# Side-chain swaps in a minibinder against an HPt domain protein

The target is an HPt domain-containing protein from Kiritimatiellales, possibly a single domain of it: MSDGGNPREWIAEYIPDLEQRMNAFAVEAMEMDEELKEAFCSELALQSGELEAGLRDNDHERIRRAAHSIKGMGGTIGLPEISVLAEEIGSCVKEGREERCAELARAFIQWSRNYTGQGS

The starting design is a 63-residue minibinder: SPEAAMLRRMLRGLSRAYFRFLAMNPGGEPPDSDPFLVFIRNLIPRYGRKYLRVRARDRAAGQ

Structure prediction before any mutation:
Amino acid sequence: MSDGGNPREWIAEYIPDLEQRMNAFAVEAMEMDEELKEAFCSELALQSGELEAGLRDNDHERIRRAAHSIKGMGGTIGLPEISVLAEEIGSCVKEGREERCAELARAFIQWSRNYTGQGS
Amino acid sequence: SPEAAMLRRMLRGLSRAYFRFLAMNPGGEPPDSDPFLVFIRNLIPRYGRKYLRVRARDRAAGQ
Repeated sequence: MSDGGNPREWIAEYIPDLEQRMNAFAVEAMEMDEELKEAFCSELALQSGELEAGLRDNDHERIRRAAHSIKGMGGTIGLPEISVLAEEIGSCVKEGREERCAELARAFIQWSRNYTGQGS
Repeated sequence: SPEAAMLRRMLRGLSRAYFRFLAMNPGGEPPDSDPFLVFIRNLIPRYGRKYLRVRARDRAAGQ
């Protein structure tokens, strides 16, 4: 459901080799106090909004920049599967695969609303 | 102290994240225009100040 699953589970449905690709990002995890966790959560919400605006406006550069930032954040906060997803979004933009880009980005945005507490 | 040690590890982590991501963009965008690099760069002095406050507290307590 929209808020129920571990992100790894639903991302694996889009990216069959997810577990192999996660290895590159799993080593990025860092120790965080609550203040730092909140800072990353707020930044993730900001970049999710940038990704959504980029999709709405067909602004490929905006999508690329947001995906690049999310890629940097995922592994660092202990969610390497989010970095893999963001990497794939960036690849889709570069390769002109617009339908897959939108599909992946919308799934991320839906998940991020629950993760960051911005859903209603 | 354990708190000061944790803050030092977190500062190291932020520094490593910054330089690793910087290295992943060789000849790409300037660092000032990369949102993740700007985000991390702004956190480092904030945690530096937090570390200095904890270290001053520890010294006053004889640690």

On one side of the site, the target's hydrophobic Met30, Met32, Leu36, Ala39 and Phe40 lie among acidic residues: Glu28, Glu31, Asp33, Glu35 and Glu43. On the other, its basic Arg64, Arg65, Lys71 and Lys94 accompany His68, Ser69 and Gly72. The binder meets this surface with two helices and the loop between them.

All structures and outcomes here are computed, and none has been checked by experiment. Each step alters the working design, meaning the best so far, and is compared with it. Swaps come in pairs, so explanations involving either one alone are inferences.

## 1. What happens with Met10→Tyr and Leu43→Trp?

The modelled interaction gets much weaker, and the starting sequence remains the working design. In the binder's first helix, Tyr10 keeps methionine's contacts with target Glu31, Met32 and Asp33 but loses Leu36. In the second, Trp43 still meets target Leu36 and also reaches Glu35 and Ala39. Meanwhile, binder Met6 loses its contacts, suggesting that the bulky rings disturb the fit nearby.

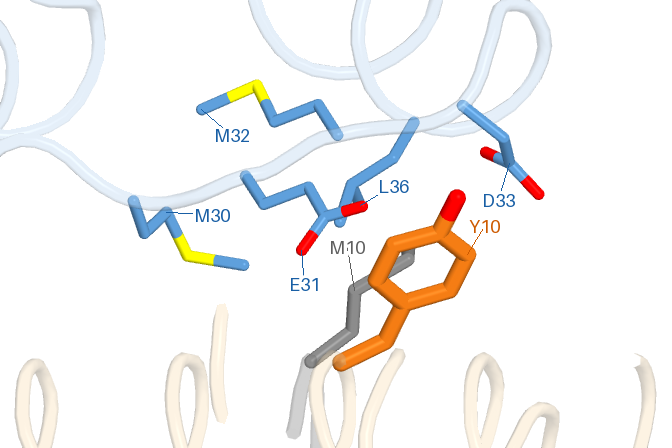
Met10→Tyr is shown with the old side chain gray, the new one orange, and target Met30, Glu31, Met32, Asp33 and Leu36 blue. Dashes in these pictures mark polar contacts in a single prediction; the description keeps to bonds found in a majority of the models.

## 2. How do Met10→Ile and Met24→Gln fare?

This variant is more likely to bind, by the model, and becomes the working design. Ile10 rests against target Met32 and Asp33, giving up Glu31 and Leu36. Further along the first helix, Met24 only grazes target Lys71, while Gln24 grazes Glu28 and His68 as well. A compact hydrophobic residue at 10 or a polar one at 24 may suit these surroundings, but the contacts do not clearly explain the gain.

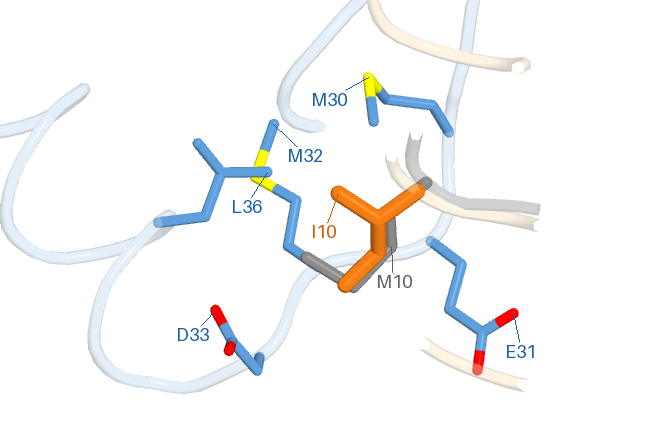
Met10→Ile appears beside target Met30, Glu31, Met32, Asp33 and Leu36.

## 3. What comes of Met6→Leu and Leu52→Arg?

Predicted binding is about the same, so neither swap is kept. Position 6, early in the first helix, trades contact with target Asp33 for Glu31. Position 52, in the second helix, has no lasting contact with either side chain, which may be why it accepts a charge.

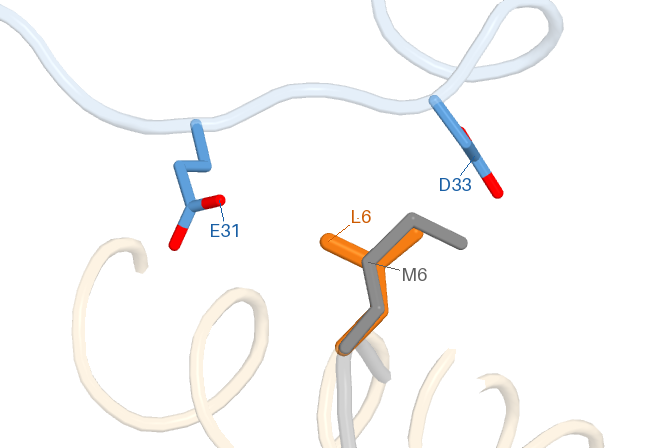
Met6→Leu is drawn with target Glu31 and Asp33.

## 4. Where do Arg20→Leu and Phe39→Arg lead?

The result is expected to be a much weaker binder and is discarded. In the first helix, Leu20 gives up arginine's salt bridge to target Glu28 and hydrogen bond to Thr76. In the second, Phe39 lies against target Ala39, Phe40 and Glu43. Arg39 forms a salt bridge with Glu43 but brings a charge to the nonpolar part of that patch. Either change could be costly.

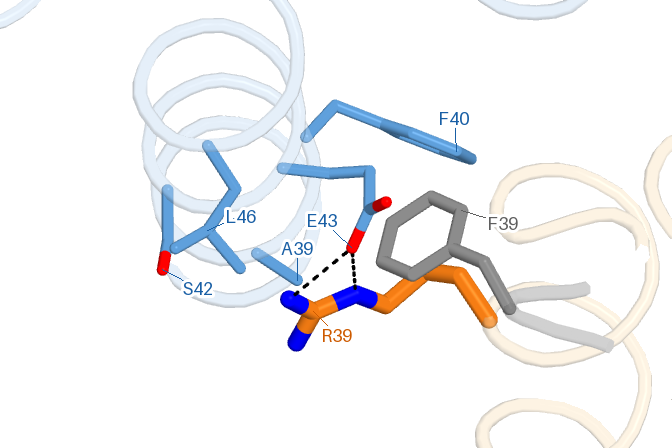
Phe39→Arg is shown near target Ala39, Phe40, Ser42, Glu43 and Leu46.

## 5. What do Arg9→Lys and Phe39→Trp do?

They weaken the modelled interaction, and the working design stands. Lys9, in the first helix, preserves the salt bridge to target Glu31, and Trp39 touches the same residues as phenylalanine. Elsewhere, binder Phe21 leaves target His68, and binder Glu29 loses its bridge to target Arg64. The larger ring may shift how the binder sits.

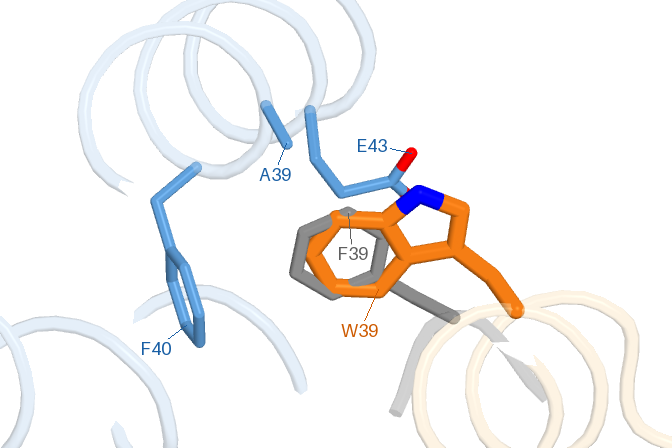
Phe39→Trp appears with target Ala39, Phe40 and Glu43.

## 6. How does the design respond to Arg20→His and Phe39→Leu?

By the model, it is about as likely to bind as before, and the swaps are not adopted. His20 replaces the salt bridge to target Glu28 with a hydrogen bond, while Leu39 maintains contact with target Ala39, Phe40 and Glu43. An aromatic ring therefore seems dispensable at binder position 39 if a suitably shaped hydrophobic group takes over.

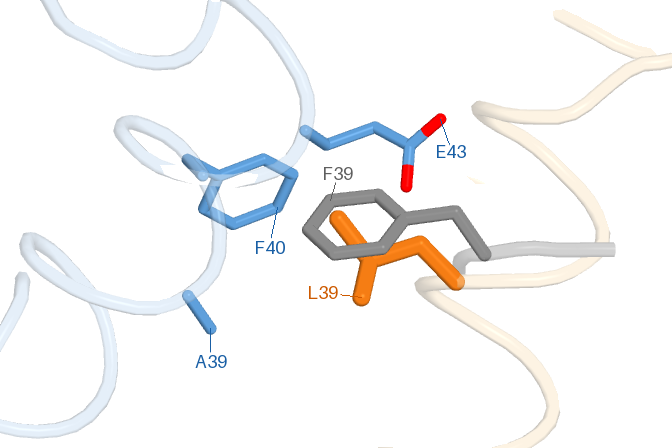
Phe39→Leu is drawn beside target Ala39, Phe40 and Glu43.

## 7. What follows from Gly28→Glu and Ser33→Thr?

The modelled interaction gets stronger, and both loop swaps enter the working design. Where glycine has no stable contact, binder Glu28 forms salt bridges with target Arg64 and Lys94, makes a backbone hydrogen bond to Arg64 and leans against His68. Thr33 turns serine's faint contact with target Arg65 into a backbone hydrogen bond. Binder Asn25 also engages target His68 and Lys71. The added acid plausibly anchors the loop to this basic patch, though threonine may share the credit.

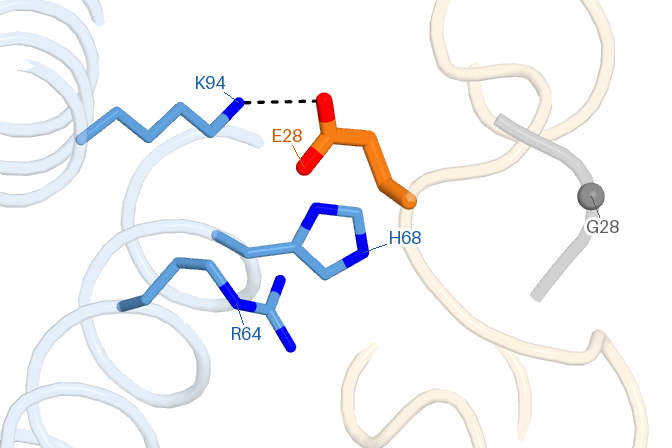
Gly28→Glu is shown with target Arg64, His68 and Lys94, with the old binder laid onto the new pose.

## 8. What is the effect of Asn25→Asp and Phe39→Gln?

Binding becomes far less likely, by the model, so both are dropped. In the loop, Asp25 converts asparagine's hydrogen bond with target Lys71 into a salt bridge and hydrogen bonds to His68. Gln39 still touches target Phe40 and Glu43 and hydrogen bonds to the backbone of Ala39. These polar links may not repay the loss of phenylalanine's hydrophobic cover.

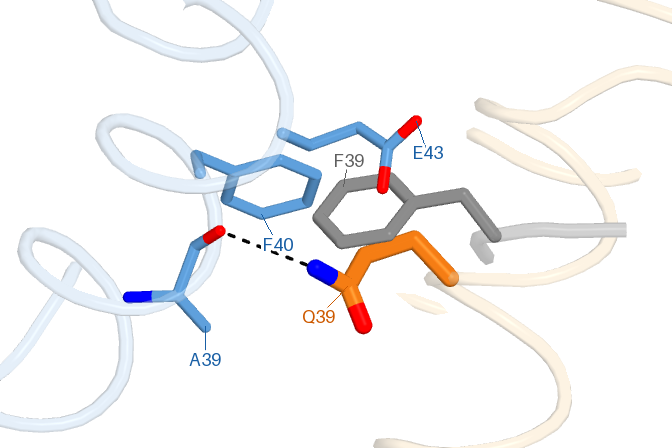
Phe39→Gln appears near target Ala39, Phe40 and Glu43.

## 9. How do Gly13→Asn and Glu28→Arg turn out?

A weaker binder is expected, and the working design is unchanged. Asn13, in the first helix, makes fuller contact with target Met30 than glycine does. Binder Arg28, however, loses the glutamate's hold on target Arg64, His68 and Lys94. A positive side chain is probably a poor match for that positive patch.

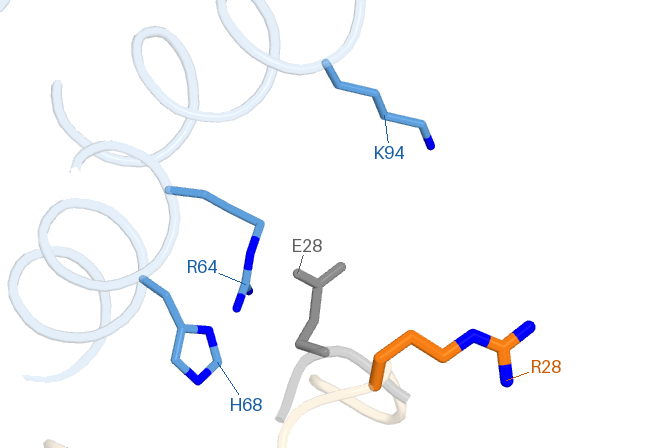
The binder's Glu28→Arg is drawn with target Arg64, His68 and Lys94.

## 10. What about Arg9→Leu and Leu43→Val?

This pair makes the modelled interaction much weaker and is set aside. Leu9 touches target Glu31 but cannot reproduce arginine's salt bridge. Val43 scarcely reaches target Leu36, against which leucine sits. Lost charge pairing and a shorter hydrophobic reach could both contribute, as could valine's lower preference for helices.

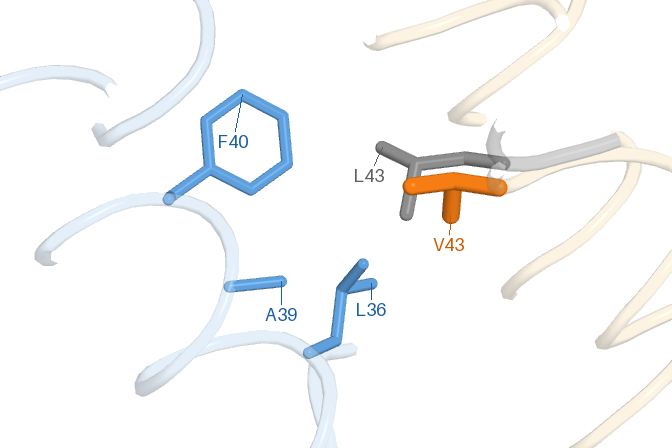
Leu43→Val is shown beside target Leu36, Ala39 and Phe40.

## 11. What results from Ile10→His and Glu29→Asp?

The design is less likely to bind, by the model, and neither swap stays. His10 adds target Glu31 and Leu36 to isoleucine's contacts, so touching more residues is no guarantee of improvement. In the loop, Asp29 retains the salt bridges to target Arg64 and Arg65 but no longer nestles against Arg65. Histidine's polarity or aspartate's shorter reach may be responsible.

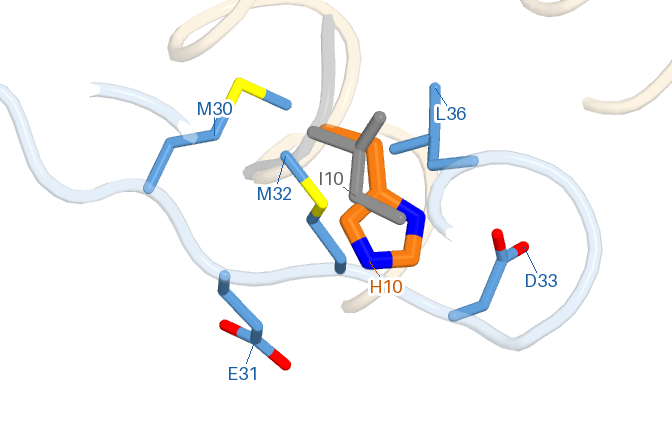
Ile10→His appears with target Met30, Glu31, Met32, Asp33 and Leu36.

## 12. How do Phe21→Trp and Glu28→Gly play out?

The modelled interaction weakens, so the working design keeps its residues. Trp21, in the first helix, holds phenylalanine's contacts with target His68, Lys71 and Gly72 and adds a hydrogen bond to His68. Returning binder position 28 to glycine removes the bridges to target Arg64 and Lys94, and binder Asn25 disengages too. Since Thr33 is still present in the binder, this supports a role for the glutamate in step 7, without clearing tryptophan.

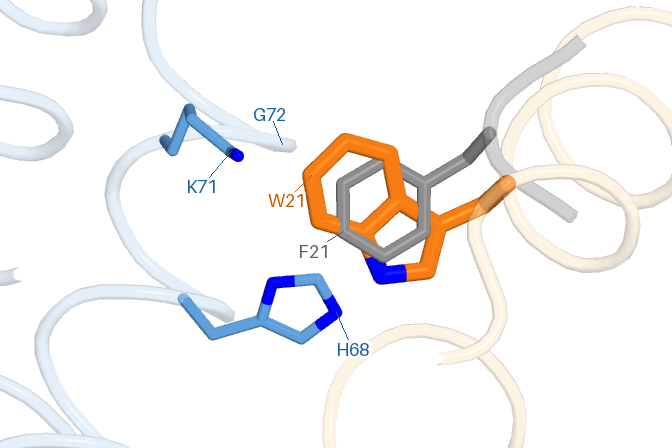
Phe21→Trp is drawn near target His68, Lys71 and Gly72.

## 13. What happens with Phe39→Ile and Lys50→Gln?

This variant is far less likely to bind, by the model, and is rejected. It cannot be placed reliably on the target, so its contacts are unknown. In the working design's second helix, Lys50 bridges to target Asp33 and Glu35, and Phe39 covers the patch around target Phe40. Glutamine lacks lysine's charge, and isoleucine, branching close to the backbone, may fit where leucine did less comfortably.

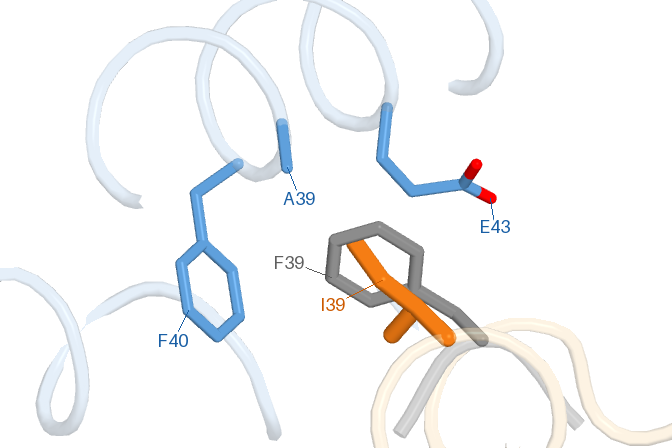
Phe39→Ile is shown with target Ala39, Phe40 and Glu43.

## 14. Where do Met6→Leu and Phe21→Leu take the design?

It is expected to be a weaker binder, and the swaps are left behind. Leu6 again moves from target Asp33 to Glu31. Leu21 keeps target Gly72 but loses His68 and Lys71, and binder Glu28 parts from target Arg64. Because the pair containing Leu6 in step 3 is neutral, the missing ring at 21 is the likelier cause.

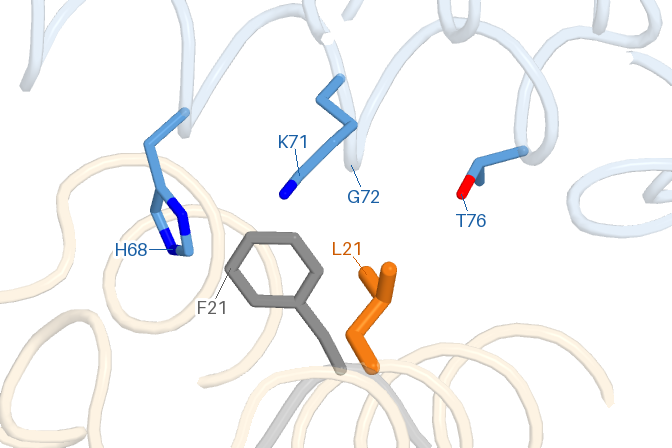
Phe21→Leu appears beside target His68, Lys71, Gly72 and Thr76.

## 15. What do Met6→Asn and Phe39→Lys bring?

They bring a much weaker modelled interaction and are not carried forward. Asn6 leaves target Asp33 and only brushes Glu31. Lys39 forms a salt bridge with target Glu43 but abandons Ala39 and Phe40. As with arginine, charge pairing here seems a poor substitute for hydrophobic contact.

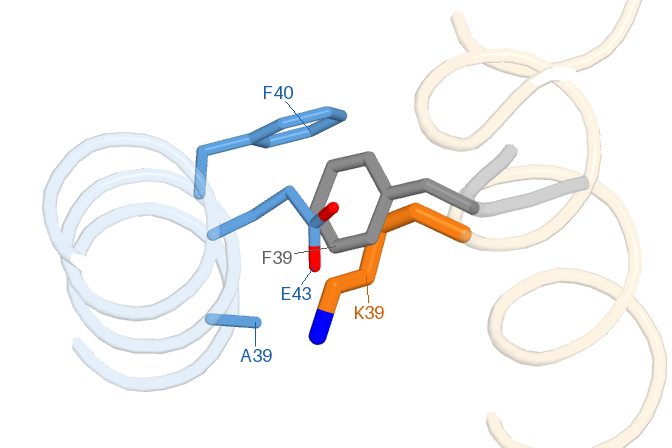
Phe39→Lys is drawn with target Ala39, Phe40 and Glu43.

## 16. How do Met6→Leu and Asp32→Glu compare with the working design?

The modelled interaction holds about level, and the working design is retained. Leu6 once more exchanges target Asp33 for Glu31. Neither acid at the binder's loop position 32 makes a persistent contact, which is consistent with the lack of effect.

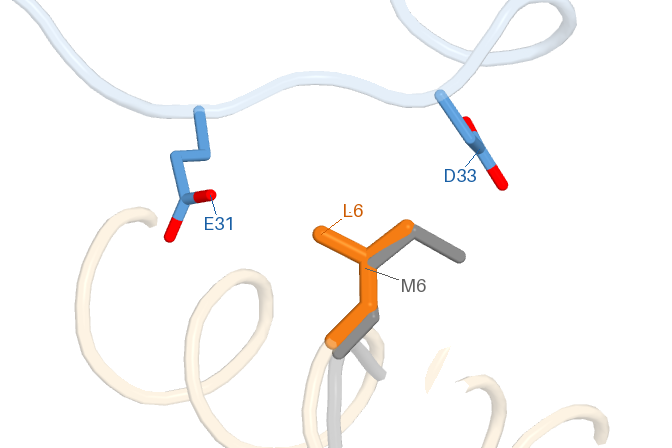
Met6→Leu is shown near target Glu31 and Asp33.

## Which design comes out best?

The best is the design from step 7, carrying Met10→Ile, Met24→Gln, Gly28→Glu and Ser33→Thr: SPEAAMLRRILRGLSRAYFRFLAQNPGEEPPDTDPFLVFIRNLIPRYGRKYLRVRARDRAAGQ

It is expected to be a much stronger binder than the start, and its interface is predicted with confidence.

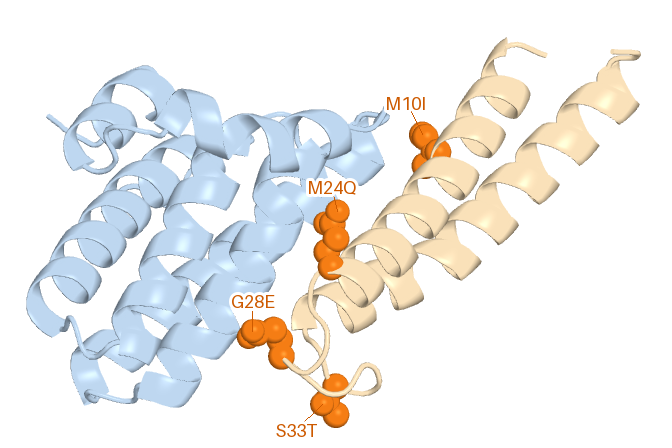
The whole final complex is shown with the target pale blue, the binder pale orange, and side chains that differ from the start as orange spheres.

## What does this target want from a binder?

The predictions favor a hydrophobic face on the binder's second helix, with Phe36 against target Gly72 and Met73, Phe39 and Ile40 against target Phe40, and Leu43 against target Leu36. Binder position 39 appears to need phenylalanine or leucine. On the first helix, the favored residues include Ile10 beside target Met32 and Phe21 across target His68, Lys71 and Gly72.

Around this core, the model prefers complementary charges. Binder Arg9, Arg46 and Lys50 face target Glu31, Asp33 and Glu35, while the binder's loop offers Glu28 and Glu29 to target Arg64, Arg65 and Lys94. Binder Asn25, Thr33, Asp34 and Tyr47 add hydrogen bonds. Positions 34, 36, 40, 46 and 47 are never varied, so their roles rest on modelled contacts alone.

With the caution that every swap has a partner, the predictions argue against polar or charged residues at binder position 39, and less clearly against tryptophan or isoleucine there. They also disfavor tyrosine or histidine at 10, tryptophan or valine at 43, leucine at 21, removing the positive charge at 9 or 50, and giving up the acid at 28.